Target: DUF1854 domain-containing protein from Verrucomicrobiota (the sequence may be one domain of it): MSTTPPPDISFEQDALGRLILIAPGGTRHVNVHPAKMFPLTEKDHWISIQSENSREILCVEDPQTLPEPSRSLLLGALARRDFVPIIQVIHRIVRMADGHQWHVTTDRGDTTFEVETDESIQNLGHGRLVIVDRRNTRYLIPSVPSLDRVSKRKLEHYY

Starting binder, a minibinder of 65 residues: NSSEEILQEYKFSLTRGFRGGIYPPSTLEQVILKFLEKHPNDKPIQGFLKRLLKKVQKRMAEEAQ

In silico complex, binder last:
């Protein structure tokens, strides 16, 4: 009795280093962004493959089931995204129709990002917060008590 | 990882994915069913996952219409 073949997906990398998903049926999705759905408690499983608009195209339950070179390309792209910017100062949070725009200084420089109205802040306890923007980039506040007074005041209504 | 930490990450990721439409309902269902099997004796995790599963399955039924 023959086994059912694995799902027919693969990954490629273009000349600019962008990850390309070849979905079942052969459709190409250029510049996809892998994201761990559960980076703290399910580190090696449930990898969401997201388009540039941050909607999931498909999910890879276990990257270890992928043949090479797809496995290495996916894991490499995930490793490059493991670094989490650390928010040092919150300059502004501006209300928008669909959420909020944050203007911050991080250890990686000043940046501006947009978050959804709800479910954008993960409280890790002990003064630690993770902010997740609309592109699924994570930003860490390692200690809310250590923030300056103005930054702390801006956070009061969000966690 | 403690049970409370696991529950909090499940709540954050799955609720955000569901409400924001980031994850298709089929992905959410698959994940939830696997997690229900993984945590068979954790009442807070079971309760949360079962409640969310009902919402996900309702959306799947509506989208099939």
């Amino acid at each position: 009795m023959s086994t059912t073949p694995p799902p027919d997906i693969s990954f490629e990398q273009d000349a600019l280093g962008r990850l390309i998903l070849i979905a079942p049926g052969g459709t190409r999705h250029v510049n996809v962004h892998p994201a761990k759905m559960f980076p703290l408690t399910e580190k090696d499983h449930w990898i969401s493959i997201q388009s540039e608009n941050s909607r999931e195209i498909l999910c890879v339950e276990d990257p270890q089931t992928l043949p090479e070179p797809s496995r290495s390309l996916l894991l490499g792209a995930l490793a490059r995204r493991d670094f989490v910017p650390i928010i040092q100062v919150i300059h502004r949070i501006v209300r928008m129709a669909d959420g909020h725009q944050w203007h911050v200084t991080t250890d990686r420089g000043d940046t501006t990002f947009e978050v959804e109205t709800d479910e954008s802040i993960q409280n890790l306890g002990h003064g630690r917060l993770v902010i997740v923007d609309r592109r699924n980039t994570r930003y860490l506040i390692p200690s809310v008590p250590s923030l300056d007074r103005v930054s702390k005041r801006k956070l009061e209504h969000y966690y | 990882n403690s049970s409370e930490e696991i529950l909090q990450e499940y709540k954050f990721s799955l609720t955000r994915g569901f409400r924001g439409g980031i994850y298709p309902p089929s992905t959410l269902e698959q994940v939830i069913l696997k997690f229900l099997e993984k945590h068979p004796n954790d009442k807070p995790i079971q309760g949360f996952l079962k409640r969310l599963l009902k919402k996900v399955q309702k959306r799947m039924a509506e989208e099939a219409q």

Every structure and every verdict on binding below is computed: a prediction drawn from a modelled interface, not a measurement.

### Mutant 1: N1G

The starting binder was the first parent, the design each mutant is compared with. Its N1, in the loop at the start of the chain, made a side-chain H-bond to the backbone of the target's L40 and lay against T41. The mutation to glycine removed that side chain.

The calculation neither favored nor disfavored the change, so the parent stayed. G1 had no lasting contact with the target, and the binder's Q30 also lost its H-bond to E61. A likely reading is that a polar contact at the chain's end adds little to predicted binding.

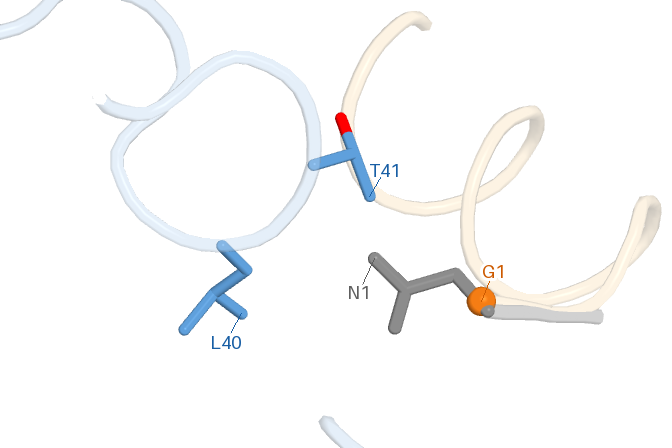
N1G with the target's L40 and T41; the old side chain is gray, the new one orange and the target's residues blue. Dashes in these pictures mark polar contacts in a single prediction; the description keeps to bonds found in a majority of the models.

### Mutant 2: E9T

E9, in helix 1, sat against the target's F38, L40 and T41. Its side chain made H-bonds to the backbone of L40 and T41 and to the side chain of T41. The mutation put threonine there.

This was strongly disfavored by the calculation, and the parent was kept. T9 still touched T41 and gained an H-bond to Q122, but the other contacts went, as did those of the binder's N1 and I6 with this stretch. Threonine is shorter than glutamate and uncharged, which probably left it unable to replace the H-bonds to the L40–T41 loop.

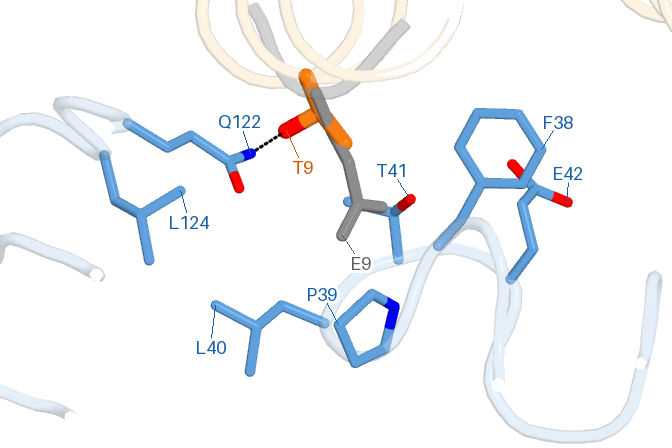
E9T, with the target's F38, P39, L40, T41, E42, Q122 and L124.

### Mutant 3: E9P

The same glutamate, with the same H-bonds to L40 and T41, was next replaced by proline.

Again the calculation strongly disfavored the mutant, and the parent did not change. P9 held no steady contact with the target, and N1 and I6 again lost theirs. Proline cannot make glutamate's side-chain H-bonds and tends to disturb a helix, so either effect may have contributed.

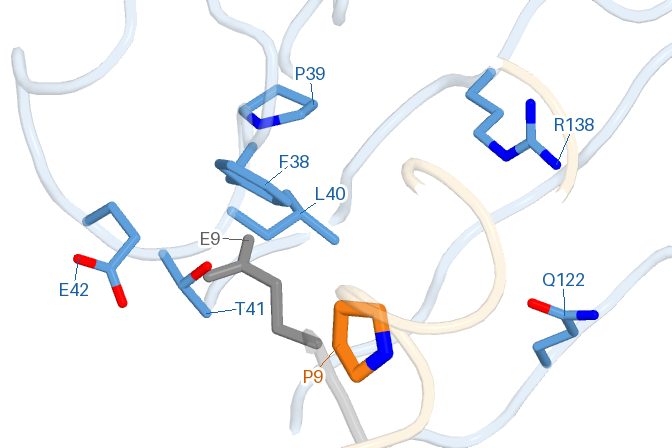
E9P, with the target's F38, P39, L40, T41, E42, Q122 and R138.

### Mutant 4: Q30D

Q30, in helix 2, rested against the target's W46 and made an H-bond to E61. The mutation exchanged this neutral side chain for a shorter, acidic one.

By the calculation the two designs were about level, and the parent stood. D30 made only slight contact with W46 and none with E61, while the binder's R16 lost its H-bond to the backbone of E119. Two acids have no reason to pair, which fits the loss of E61, though the contacts don't explain why the loss cost so little.

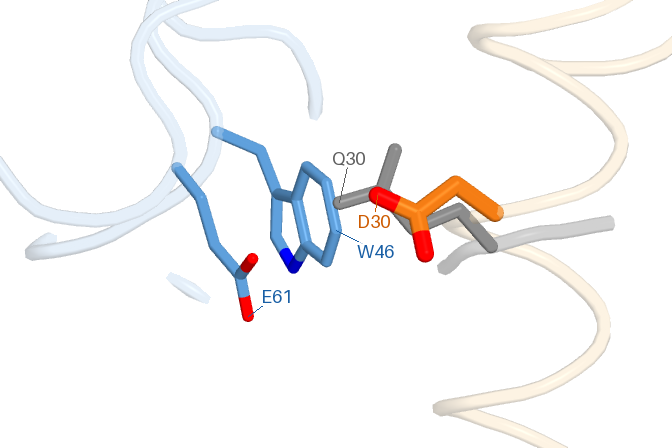
Q30D, with the target's W46 and E61.

### Mutant 5: I22K

I22 is in the loop between the helices, where its backbone made an H-bond to the backbone of the target's E56. The mutation gave this position a long, positively charged side chain.

The outcome was no clear change, and I22 remained in the parent. K22 formed a salt bridge with E116, as opposite charges would suggest. However, the backbone H-bond to E56 was gone, Q30 lost E61 and V31 lost M37, so gain and loss may have roughly cancelled.

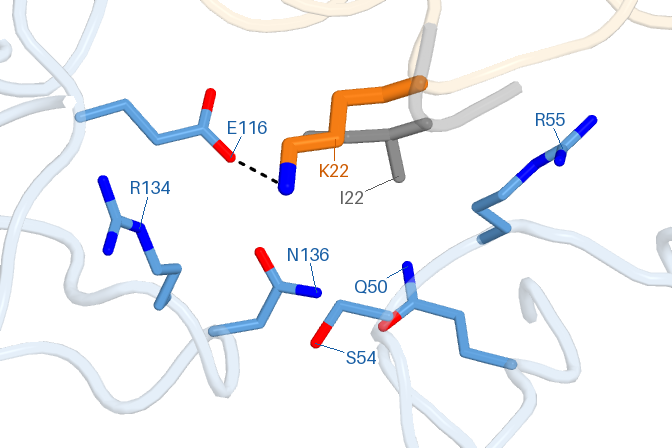
I22K, with the target's Q50, S54, R55, E116, R134 and N136.

### Mutant 6: L14V

L14, in helix 1, packed against the target's F38. The mutation trimmed it to valine, which is also hydrophobic but smaller.

The calculation disfavored this one, and the parent was retained. V14 still met F38, and the binder's E5 gained a salt bridge with R128. Against that, F12 lost its contact with E119, and R16 lost its H-bonds to the backbone of E119 and D133. Valine probably covers F38 less fully than leucine.

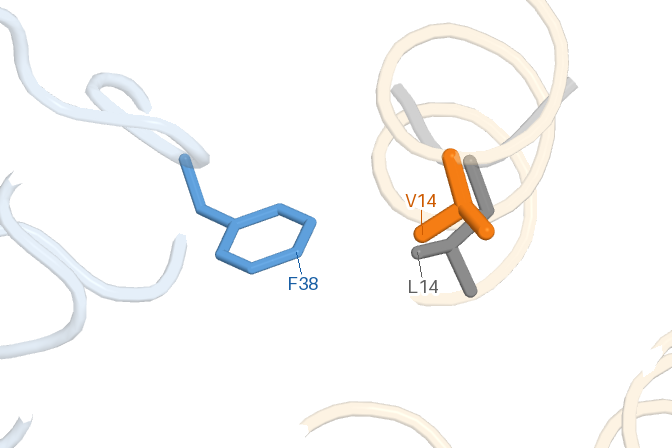
L14V, with the target's F38.

### Mutant 7: S13W/T27I

Two positions changed together. S13, in helix 1, made a side-chain H-bond to the backbone of the target's M37 and touched F38. T27, in helix 2, lay against M37, E56 and C59, with an H-bond to E56.

The pair was strongly disfavored by the calculation, and neither mutation was carried forward. The model could not place this mutant reliably, so there are no new contacts to interpret. Tryptophan is far bulkier than serine and may not have fitted, but the two mutations were never separated, so neither can be blamed alone.

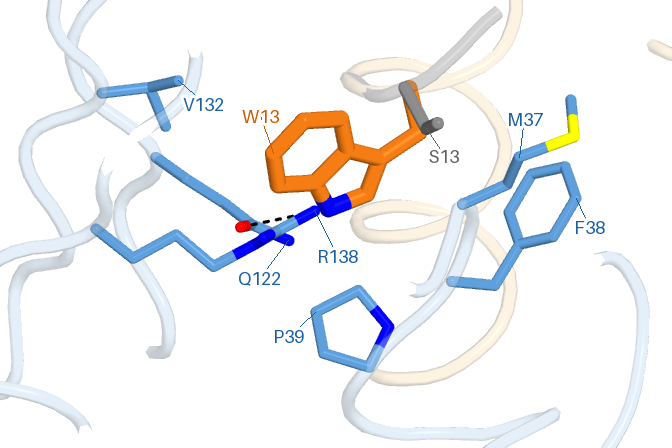
S13W, with the target's M37, F38, P39, Q122, V132 and R138.

### Mutant 8: V31F

V31, in helix 2, nestled among the target's M37, F38 and W46. The mutation replaced it with the larger, aromatic phenylalanine.

The result was strongly disfavored by the calculation, leaving the parent as it was. Here too the modelled placement was not dependable enough to read contacts from. The added bulk may have been too much for a spot that valine already filled.

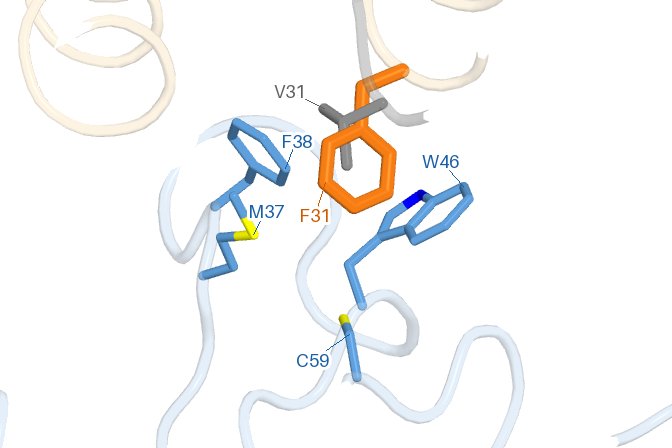
V31F, with the target's M37, F38, W46 and C59.

### Mutant 9: K34R

K34, in helix 2, lay along the target's W46 and made a salt bridge with E61. Arginine kept the positive charge.

Parent and mutant came out about equal, and K34 was kept. R34 repeated both contacts, as expected when one long, positively charged side chain replaces another.

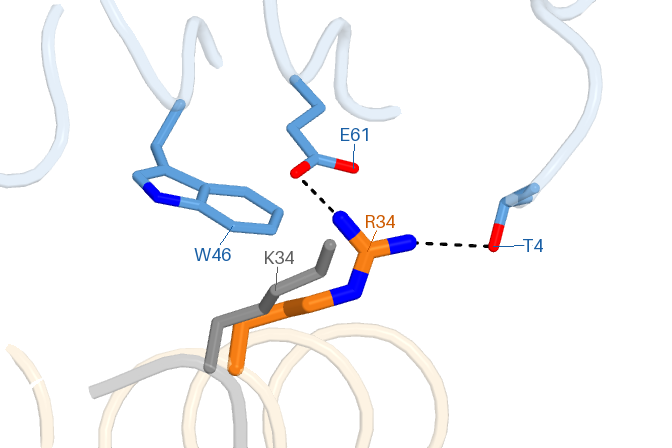
K34R, with the target's T4, W46 and E61.

### Mutant 10: F35S

F35, in helix 2, packed against the target's F38, E42 and W46. The mutation swapped this large aromatic residue for small, polar serine.

The calculation showed no real preference, and the parent kept its phenylalanine. S35 had no steady contact, and losses spread to N1 with L40, Y10 with E42 and T27 with M37. The contacts don't explain why so much could go at so little predicted cost.

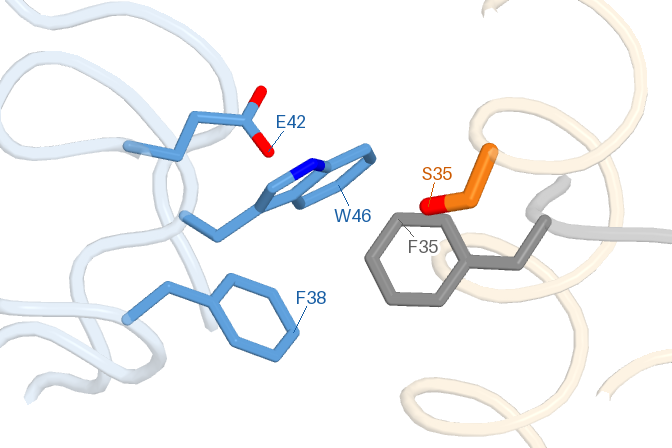
F35S, with the target's F38, E42 and W46.

### Mutant 11: F12S

F12, in helix 1, covered a patch of the target made of E119, S120, I121, Q122 and V132. Serine took its place.

Once more the predicted change was negligible, and F12 stayed in the parent. S12 reached nothing steadily, R16 lost its H-bond to the backbone of E119, and Q30 lost E61. Serine is too small to cover that patch, but the contacts leave the even result unexplained.

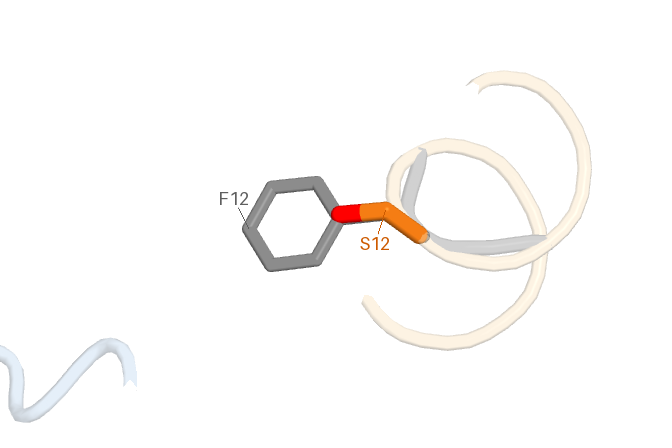
F12S, with the old binder laid onto the new pose and no target residue close enough to be drawn.

### Mutant 12: E9L

Position 9 came up again, with E9 still holding the target's L40 and T41 by H-bonds and resting against F38. This time the replacement was leucine, similar in size but without charge.

The calculation disfavored it, though less severely than threonine or proline, and the parent was unchanged. L9 packed against L40, T41 and L124, and E5 gained a salt bridge with R128. N1 and I6 lost T41, and F12 lost E119. Hydrophobic contact probably could not make up for the missing H-bonds.

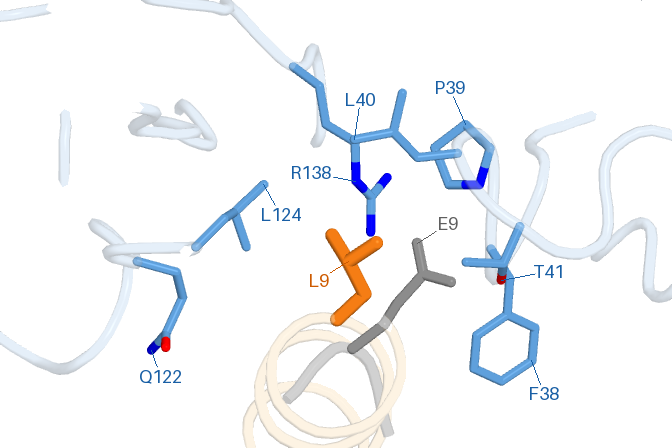
E9L, with the target's F38, P39, L40, T41, Q122, L124 and R138.

### Mutant 13: E5D

E5, in helix 1, only grazed the target's T41. Aspartate kept the negative charge on a shorter side chain.

No meaningful difference was predicted, so the parent held. D5 formed an H-bond to H126 and a salt bridge with R128, but F12, R16 and R19 all lost contacts with E119. The new charge pairing may have been offset by those losses.

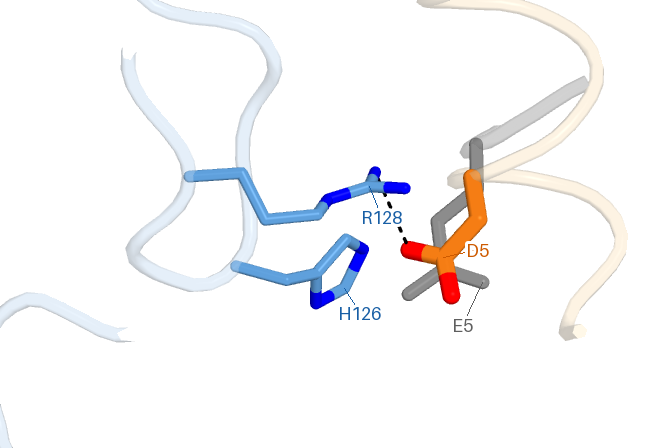
E5D, with the target's H126 and R128.

### Mutant 14: Q30K

Q30 still lay against the target's W46, with its H-bond to E61. Lysine brought a positive charge to the position.

This mutant was favored by the calculation and became the new parent, carrying K30. K30 kept its contact with W46 and formed a salt bridge with E61. Y23 gained contact with S48, while N1 lost its H-bond to L40. Pairing opposite charges at E61 is the likely benefit.

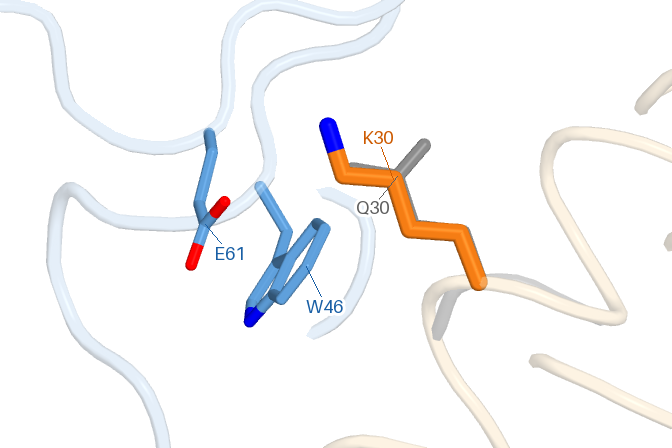
Q30K, with the target's W46 and E61.

### Mutant 15: R16H

R16, in helix 1, made side-chain H-bonds to the backbone of the target's E119 and D133 and to N136, and packed against E119 and V132. The mutation put histidine there.

The calculation rated it level with the parent, which kept R16. H16 had no steady contact and F12 lost E119, though N1 regained its H-bond to L40. Histidine is shorter than arginine, which fits the lost reach, but the contacts don't show why the loss was tolerated.

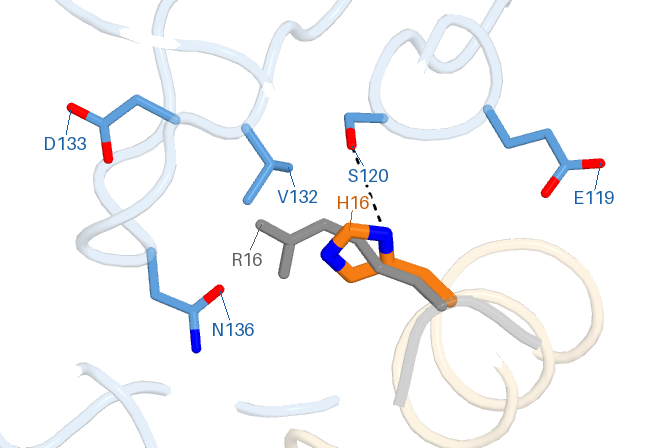
R16H, with the target's E119, S120, V132, D133 and N136.

### Mutant 16: G20L

G20, at the end of helix 1, made only slight contact with the target's R55 in this parent. Leucine added a hydrophobic side chain.

The change was favored by the calculation, and L20 joined K30 in the new parent. L20 packed against E116, and its backbone made an H-bond to R55. R16 exchanged its H-bond to the backbone of E119 for contacts with S120, and N1 regained L40. The likely gain is surface that glycine could not cover.

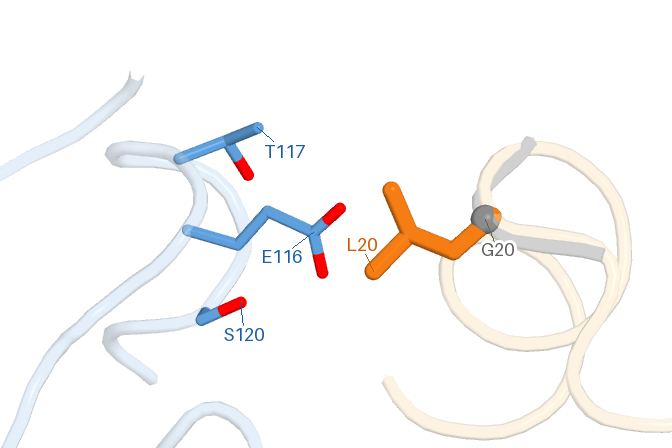
G20L, with the target's E116, T117 and S120.

### Mutant 17: E4A/K30R

Two mutations came together. E4, in helix 1, had no steady contact with the target. K30, in helix 2, was resting against W46, its salt bridge with E61 no longer present in this parent.

The pair was favored by the calculation, and both mutations were carried forward. A4 also touched nothing, while R30 made a side-chain H-bond to the backbone of C59. Q8 gained contact and an H-bond with Q122, R16 returned from S120 to the backbone of E119, and N1 lost L40. Arginine's extra H-bonding capacity may have helped, but the two mutations were not tested apart.

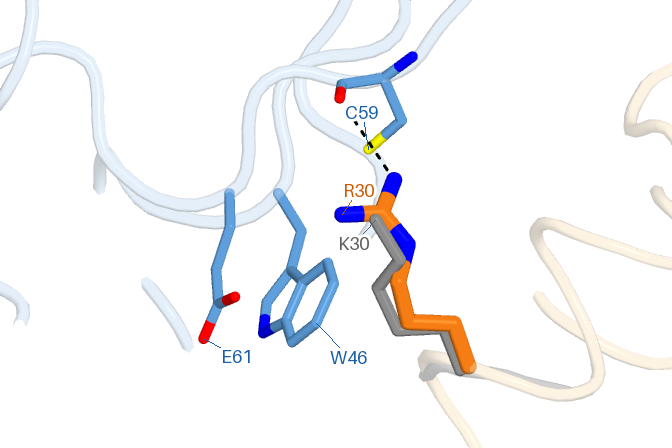
K30R, with the target's W46, C59 and E61.

### Mutant 18: E9D/F12Y

Both positions lie in helix 1. E9 held the target's L40 and T41 by H-bonds and touched F38; F12 covered E119, S120, I121, Q122 and V132. Aspartate shortened the first, and tyrosine added a hydroxyl to the second.

The double mutant was strongly disfavored by the calculation, and the parent stayed. D9 kept all of E9's contacts, but Y12 kept only Q122 and V132, Q8 lost its packing with Q122, and R16 lost its packing with E119 and V132. Those losses don't fully explain the result, since F12S had been tolerated in an earlier parent, and the pair was not separated.

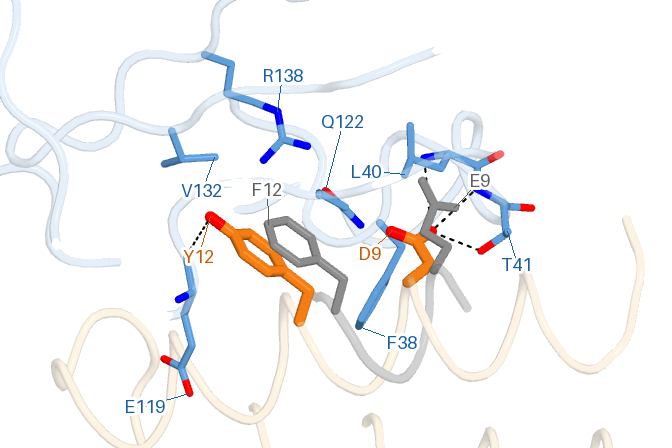
E9D/F12Y, with the target's F38, L40, T41, E119, Q122, V132 and R138.

### The final design

The best design was the parent from mutant 17, which differs from the starting binder by E4A, G20L and Q30R. The calculation favored it over the start by a large margin.

Final binder: NSSAEILQEYKFSLTRGFRLGIYPPSTLERVILKFLEKHPNDKPIQGFLKRLLKKVQKRMAEEAQ

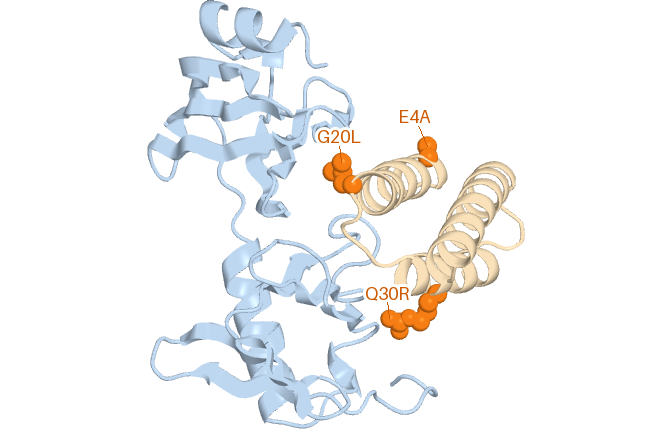
The whole final complex, with the target pale blue, the binder pale orange and the side chains that differ from the start as orange spheres.

### What this target wants from a binder

The predictions favor a glutamate at position 9, facing the target's L40–T41 loop. Threonine, proline and leucine were all disfavored there. Aspartate remains an open question, because it was tried only alongside F12Y.

Against M37, F38 and W46, they favor hydrophobic side chains of the right size: leucine rather than valine at position 14, valine rather than phenylalanine at 31. Bulk at positions 13 and 27 looks risky, though those two changes were tested only as a pair.

Position 30, near W46, C59 and E61, favors a long, positively charged side chain. Lysine improved on glutamine by itself; arginine did well too, but arrived with E4A. Aspartate brought no gain. At position 20, leucine's hydrophobic surface beside E116 was preferred to glycine.

Other positions proved forgiving. N1G, E5D, I22K, K34R and, more surprisingly, F12S, R16H and F35S changed little when made alone. A long list of contacts is therefore a poor guide to which residues matter here. What to avoid is clearer: losing the glutamate at 9, shrinking L14 or enlarging V31.